Edits to a nanobody against a Dabb family protein

The target was a Dabb family protein from Emergencia.

Target sequence, possibly a single domain: MLIHYVLFKFKPGTAIDEILHCYQRTYLKMEKLLPEVENISFKENCVNRDSNMDVMITIELKSKKGLNDYLNHPLHLQFISATDDSIQNRISFDHE

Starting nanobody, numbered sequentially rather than by an antibody scheme: QVQLQESGGGLVQAGGSLRLSCAASGNIDNIITVGWYRQAPGKERELVASILFTGFPKYADSVKGRFTISRDNAKNTVYLQMNSLKPEDTAVYYCAAPDERYAKGGVYDEGSYAYWGQGTQVTVSS

Folding the sequences together gives this model.
Amino acid sequence: MLIHYVLFKFKPGTAIDEILHCYQRTYLKMEKLLPEVENISFKENCVNRDSNMDVMITIELKSKKGLNDYLNHPLHLQFISATDDSIQNRISFDHE
Amino acid sequence: QVQLQESGGGLVQAGGSLRLSCAASGNIDNIITVGWYRQAPGKERELVASILFTGFPKYADSVKGRFTISRDNAKNTVYLQMNSLKPEDTAVYYCAAPDERYAKGGVYDEGSYAYWGQGTQVTVSS
Repeated sequence: MLIHYVLFKFKPGTAIDEILHCYQRTYLKMEKLLPEVENISFKENCVNRDSNMDVMITIELKSKKGLNDYLNHPLHLQFISATDDSIQNRISFDHE
Repeated sequence: QVQLQESGGGLVQAGGSLRLSCAASGNIDNIITVGWYRQAPGKERELVASILFTGFPKYADSVKGRFTISRDNAKNTVYLQMNSLKPEDTAVYYCAAPDERYAKGGVYDEGSYAYWGQGTQVTVSS
């Protein structure tokens, strides 16, 4: 099993409620479409600090191959490209 | 398979407005993105706007503030409202969608789009 974390921070002036809703719906759809995905958790940041990101997504994958399937999935590629103007920062972390 | 059909093109004076429609049919449950592209004579096709299945839009810089993309999920139709039209907007406008099995790039990558309409001509006179 591989655990993939991704955190996003959105640019100032972004309609936060709209983009968080878009992100949540998109990750729910990815969970349904990707057999290598065992679980996706979506969590909104709840503490106002400059060092905090806005949202954390945790993706439980059956294997490292599943990470490749996720990263290269058409929904993921289209979604990231379609929302890139709103993203200030993105970081990730993986562990077994 | 997905079929896309554009409508709403025509001739309009500079400063005018048009509304394009892209009706989708077939296996539409897997349409994750719809994009509007345009191609002027002698130029490459370029992305004008895209809309995710969530309703989230993206625009080319050249049309921001003038064009609005939207979707009506009940009608399976994506619209492009084009205001303050300029002669430079003259082009054939195509709607396009990726195939979820085969798309290999983002919304700017024309090669990601498997399904294309036949196009609708927009002509803006000065």

All structures and binding effects described here were computed, and none was measured.

The first variant carried p.Ile32Met in CDR1 and was predicted to bind far worse than the starting design, which remained the template. Ile32 had rested against the target's Pro74, Leu75 and Gln78, whereas the methionine variant could not be placed reliably. In this setting, a compact branched side chain may have fitted better than a long flexible one.

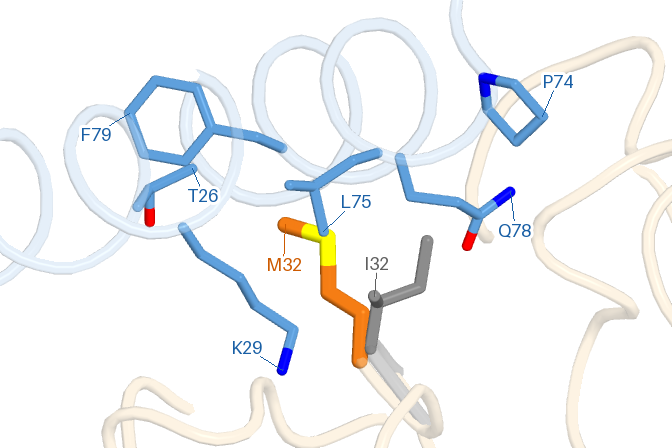
The p.Ile32Met edit near target Pro74, Leu75 and Gln78, with the old side chain gray, the new one orange and target residues blue. The close-ups each come from a single predicted structure, whose polar contacts are dashed; only those that persist from model to model count as bonds in the text.

With p.Gly106Leu in CDR3, the modelled interaction became much weaker. The glycine backbone had hydrogen-bonded to target Gln78, and no dependable pose emerged with leucine. The loop may have needed glycine's small size or conformational freedom to make that bond.

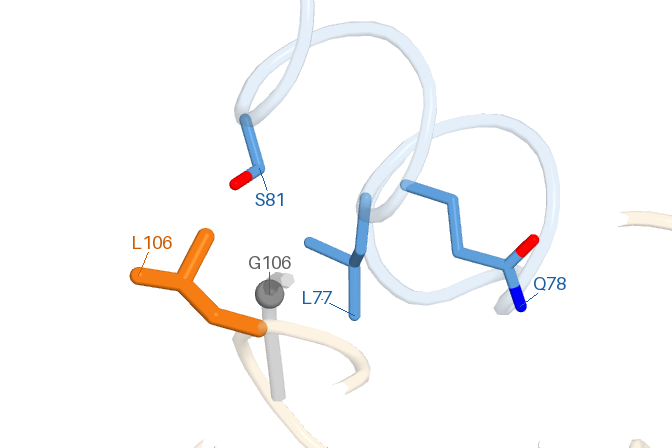
The p.Gly106Leu edit beside target Leu77, Gln78 and Ser81.

Combining p.Ile32Leu in CDR1 with p.Asp99Met in CDR3 was predicted to be very damaging. Ile32 had met the target's Pro74, Leu75 and Gln78, while Asp99 had no consistent partner there. The variant's pose was uncertain, and neither edit could be blamed individually.

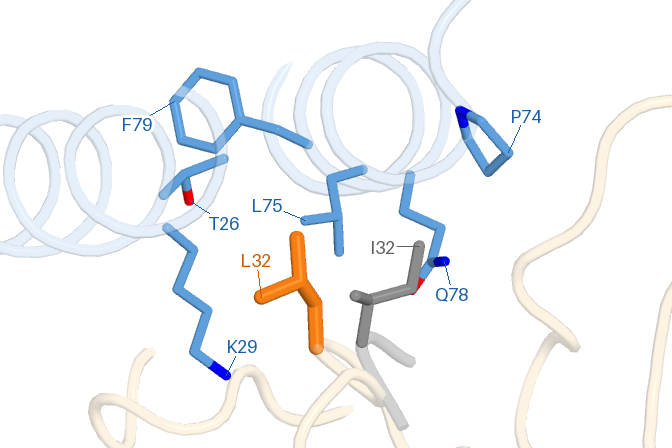
The p.Ile32Leu edit near target Pro74, Leu75 and Gln78.

In CDR2, p.Phe56Asn was predicted to bind far more weakly. The phenylalanine ring had covered target Ile19, Cys22 and Thr83, a largely nonpolar patch that a small polar amide would probably fill poorly. No convincing complex was obtained.

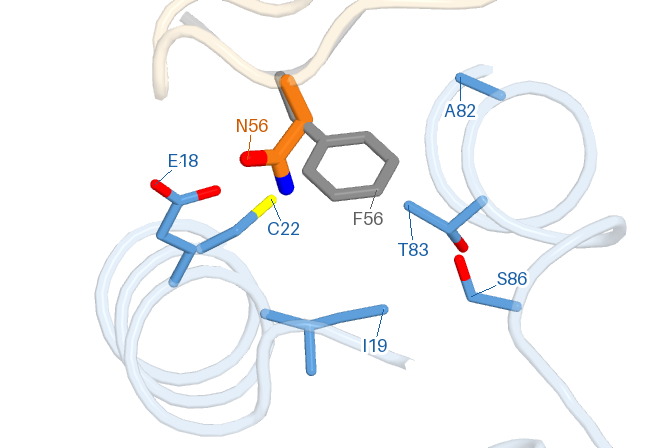
The p.Phe56Asn variant laid onto the template's pose, near target Ile19, Cys22 and Thr83.

The edit p.Gly106Glu was predicted to be severely damaging. As with leucine, the variant lacked a trustworthy pose in which to follow the backbone bond to target Gln78. Similar results for a charged and a hydrophobic residue suggested that adding a sizeable side chain was itself the problem.

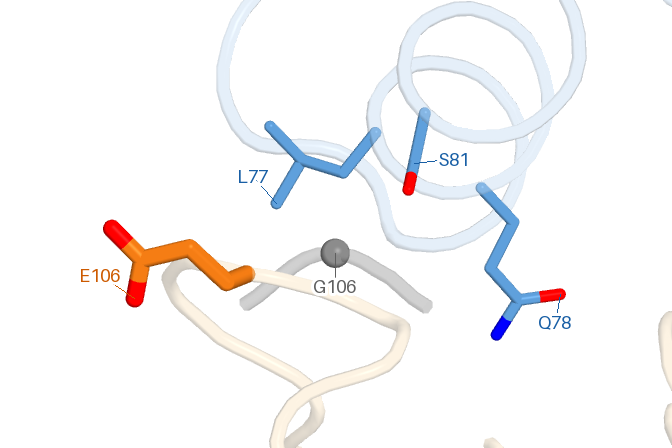
The p.Gly106Glu edit beside target Leu77, Gln78 and Ser81.

A variant pairing p.Lys58His in CDR2 with p.Val107Ile in CDR3 was predicted to bind much worse. Lys58 had lain against target Ala82 and formed salt bridges with Asp84 and Asp85. Val107 had contacted the target's Gln78, Ser81 and Ala82, with a backbone hydrogen bond to Ser81. The new pose was unresolved, and either lost charge or added bulk could have been responsible.

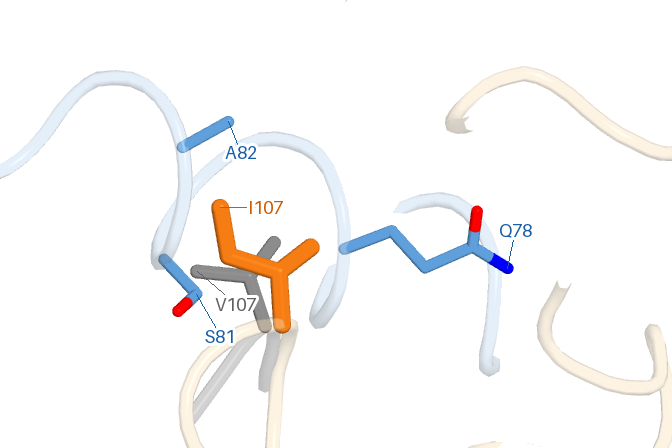
The p.Val107Ile edit beside target Gln78, Ser81 and Ala82.

The modelled interaction weakened sharply with p.Phe53Gln in CDR2. Phe53 had sat against target Thr26, Lys29 and Leu75, whose aliphatic portions can support an aromatic ring. Glutamine presumably offered too little nonpolar surface, although the variant's position was too uncertain to show this.

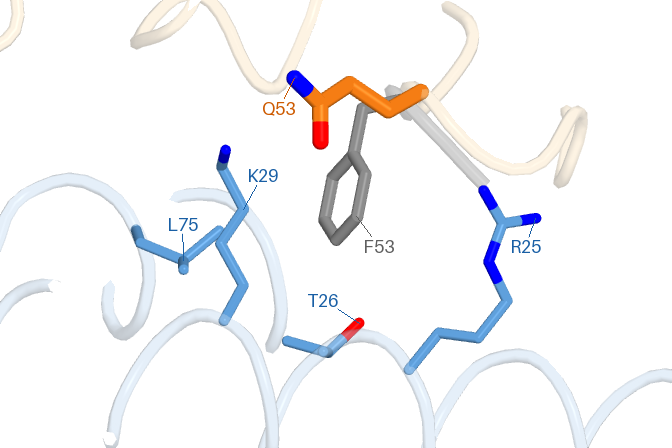
The p.Phe53Gln variant laid onto the template's pose, near target Thr26, Lys29 and Leu75.

With p.Tyr108Asp in CDR3, the nanobody was predicted to bind better, and this variant became the template. Tyrosine had only grazed target Ser81, whereas aspartate hydrogen-bonded to it, so a short polar group may have suited the spot. The binder's Lys58, however, lost its salt bridges to target Asp84 and Asp85, and the contacts alone did not explain why the trade was favorable.

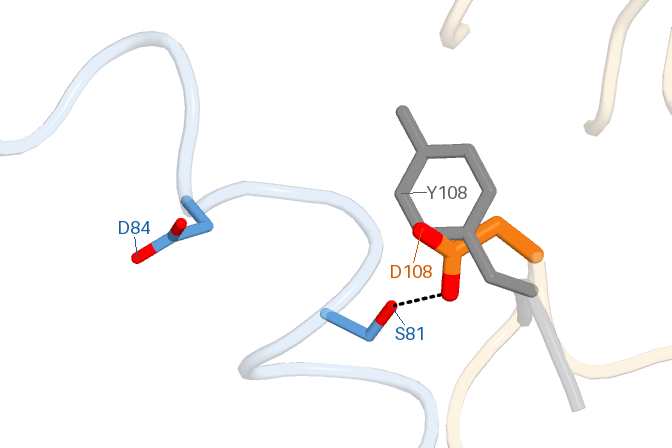
The p.Tyr108Asp edit near target Ser81 and Asp84.

Together, p.Thr33Asn in CDR1 and p.Leu52His in CDR2 were predicted to bind far more weakly than the new template. The binder's Thr33 had hydrogen-bonded to target Gln78, and its Leu52 had nestled against Phe79 and Ala82. Altered bond geometry or polarity at a hydrophobic contact might have mattered, but the edits were not separated and the pose was unreliable.

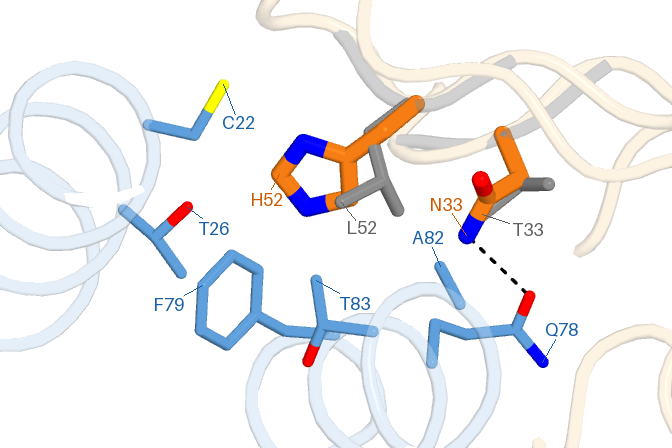
The p.Leu52His and p.Thr33Asn edits near target Gln78, Phe79 and Ala82.

The edit p.Val107Ser was predicted to bind much worse. Serine kept the backbone bond to target Ser81 and added hydrogen bonds to Ser81 and the backbone of Ala82, but valine's packing against Gln78, Ser81 and Ala82 disappeared. The new bonds, which must compete with water, apparently could not replace that snug nonpolar fit.

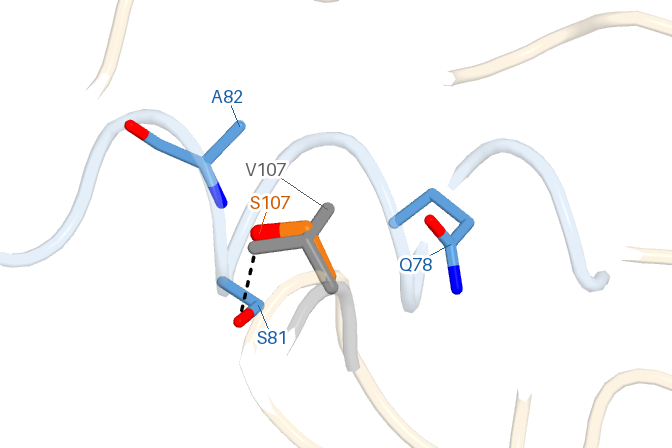
The p.Val107Ser edit beside target Gln78, Ser81 and Ala82.

With p.Lys58Ile and p.Asp108Asn, the modelled interaction became far weaker. In the template, Lys58 had touched target Ala82 and hydrogen-bonded to the backbone of Ser81, and Asp108 had also bonded to Ser81. Isoleucine has no side-chain donor, and asparagine lacks aspartate's charge, but their separate effects were unknown and no secure pose was found.

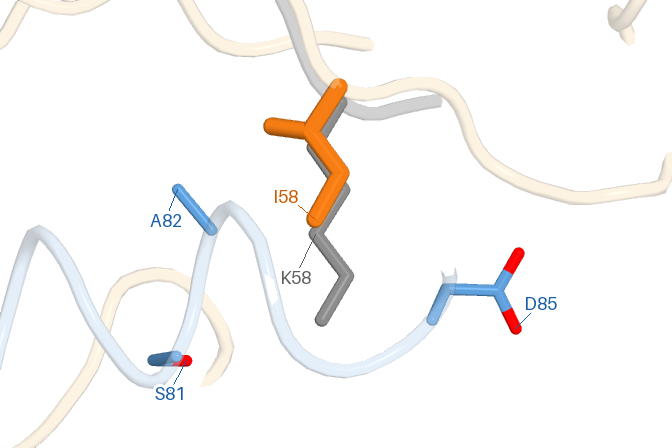
The p.Lys58Ile edit near target Ser81, Ala82 and Asp85.

In CDR3, p.Ser112Pro was predicted to be highly damaging. Ser112 had merely brushed target Gln78, so its contacts did not account for the loss, or for the variant's doubtful placement. Proline restricts the backbone and may have distorted the loop.

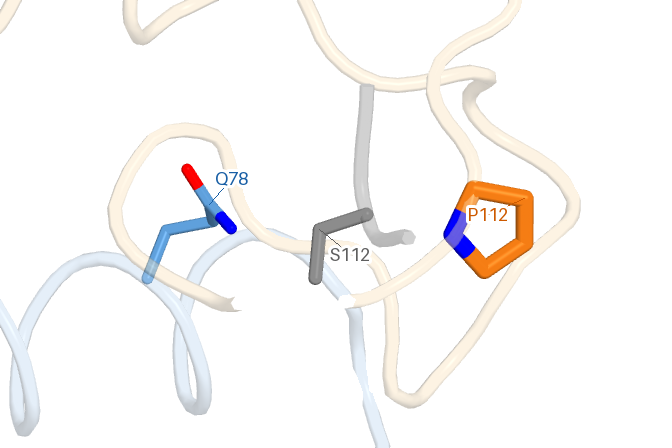
The p.Ser112Pro variant laid onto the template's pose, near target Gln78.

The pair p.Asp29Ser in CDR1 and p.Val107Phe was predicted to bind far worse. The binder's Asp29 had made only glancing contact with the target's Lys29, while Val107 had fitted against Gln78, Ser81 and Ala82. A phenyl ring might have crowded that site, but the complex was poorly defined and the other edit could have contributed.

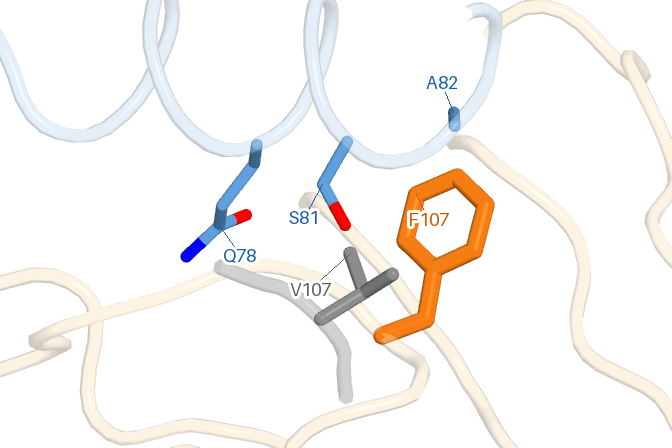
The p.Val107Phe edit beside target Gln78, Ser81 and Ala82.

A variant with p.Leu52Trp and the CDR3 edit p.Glu100Tyr was predicted to bind more tightly and became the template. Trp52 kept leucine's contacts with target Phe79 and Ala82, extended to Thr26, Leu75 and Gln78, and hydrogen-bonded to Thr26. Glu100 had scarcely reached the target's His73 and Pro74, whereas Tyr100 lay against Leu33, His73 and Leu75. Both rings plausibly buried more surface, though this comparison could not divide the credit.

Nearby contacts shifted too. The binder's Lys58 regained its salt bridge to target Asp84, its Ile32 and Thr33 lost their interactions with Gln78, and its Phe53 no longer packed against Leu75.

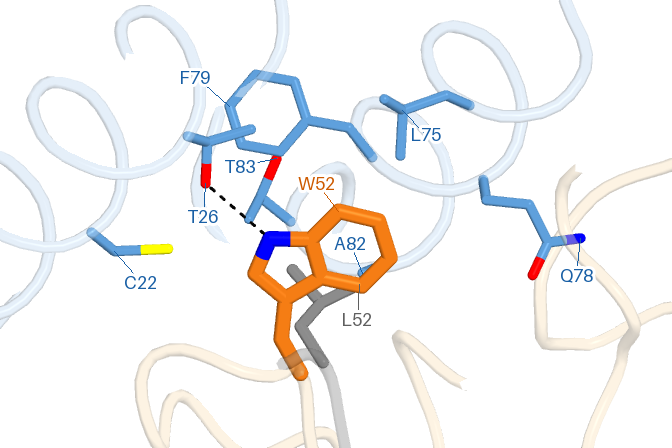
The p.Leu52Trp edit among target Thr26, Leu75, Gln78, Phe79 and Ala82.

On this template, p.Ile32Met was predicted to be advantageous, and it was carried forward. Methionine contacted target Lys29 and Leu75, just as isoleucine had, and the binder's Asp108 lost its bond to target Ser81, so the contacts offered no clear explanation. The same edit had been very damaging in the starting model, where position 32 faced the target's Pro74, Leu75 and Gln78. Its changed surroundings may have suited a flexible side chain.

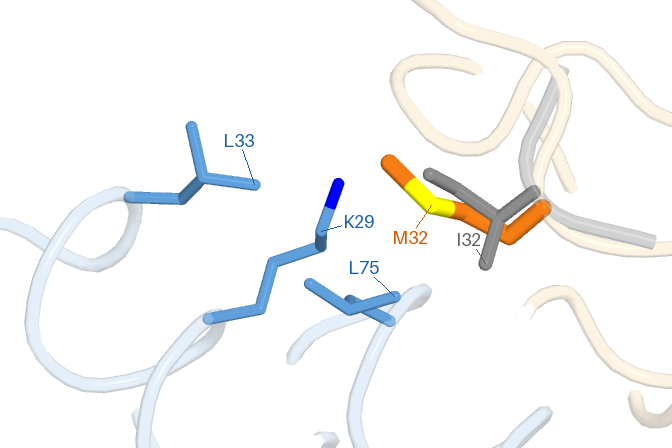
The p.Ile32Met edit near target Lys29, Leu33 and Leu75.

The reversion p.Trp52Leu made the modelled interaction much weaker. Leucine retained only target Phe79 and Ala82, giving up the bond to Thr26 and the wider packing. The binder's Lys58 also lost its salt bridge to target Asp84, and Tyr100 its contact with Leu75.

Some features improved: the binder's Thr33, Phe53 and Thr54 recovered interactions with target Gln78, Leu75 and Arg25, respectively, and Asp108 no longer sat close to the like charge of target Asp84. These evidently did not compensate. This single edit showed that Trp52 mattered in this template, probably by bridging two helical stretches of the target.

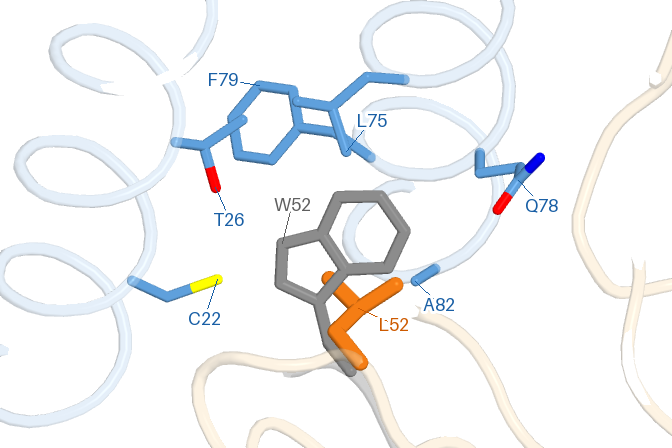
The p.Trp52Leu edit among target Thr26, Leu75, Gln78, Phe79 and Ala82.

With p.Phe53Lys, the nanobody was predicted to bind far more weakly, and the template stood. The ring had leaned on target Thr26 and Lys29, and the lysine variant had no credible pose. Repulsion from the target's Lys29 was possible, but the similar result with neutral glutamine pointed to loss of the ring as the common cause.

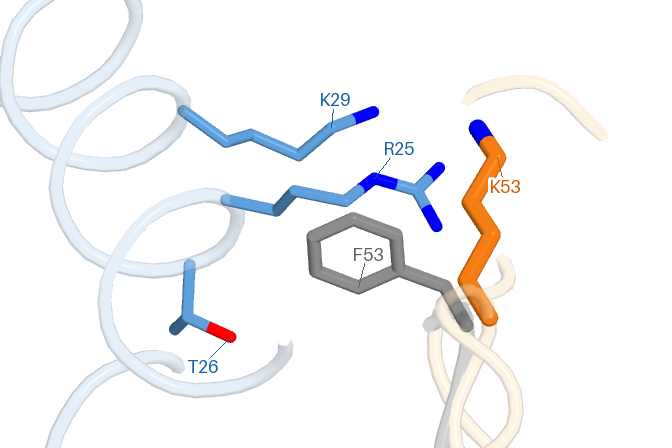
The p.Phe53Lys variant laid onto the template's pose, near target Arg25, Thr26 and Lys29.

The best design carried p.Ile32Met, p.Leu52Trp, p.Glu100Tyr and p.Tyr108Asp. It was predicted to bind far better than the starting nanobody, with a confidently modelled interface.

Its sequence was: QVQLQESGGGLVQAGGSLRLSCAASGNIDNIMTVGWYRQAPGKERELVASIWFTGFPKYADSVKGRFTISRDNAKNTVYLQMNSLKPEDTAVYYCAAPDYRYAKGGVDDEGSYAYWGQGTQVTVSS

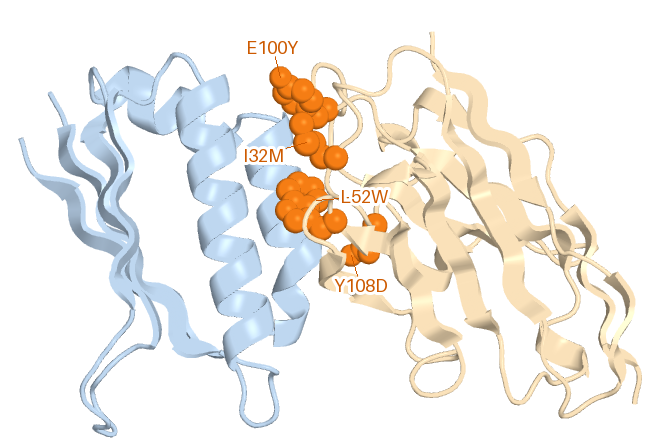
The final complex, with the target pale blue, the binder pale orange and side chains differing from the start as orange spheres.

Overall, the predictions favored aromatic coverage of the target's helices. They preferred tryptophan at binder position 52, spanning target Thr26, Leu75, Gln78, Phe79 and Ala82, with phenylalanine at 53 against Thr26 and Lys29 and at 56 against Ile19, Cys22 and Thr83. Tyrosine at binder position 100 added contact with target Leu33, His73 and Leu75, though it was never tested alone. Methionine at 32 was favored only once Trp52 and Tyr100 were present.

Around target Gln78, Ser81 and Ala82, the models favored a compact nonpolar valine at binder position 107, with glycine beside it at 106. The binder's Lys58 supplied a positive charge for target Asp84, although it was only ever replaced in paired edits. Aspartate was preferred to tyrosine at 108, but it ended up without its hydrogen bond and near target Asp84, so its final value was uncertain. The predictions argued against polar replacements at binder positions 53, 56 and 107, a return to leucine at 52, sizeable side chains at 106 and proline at 112.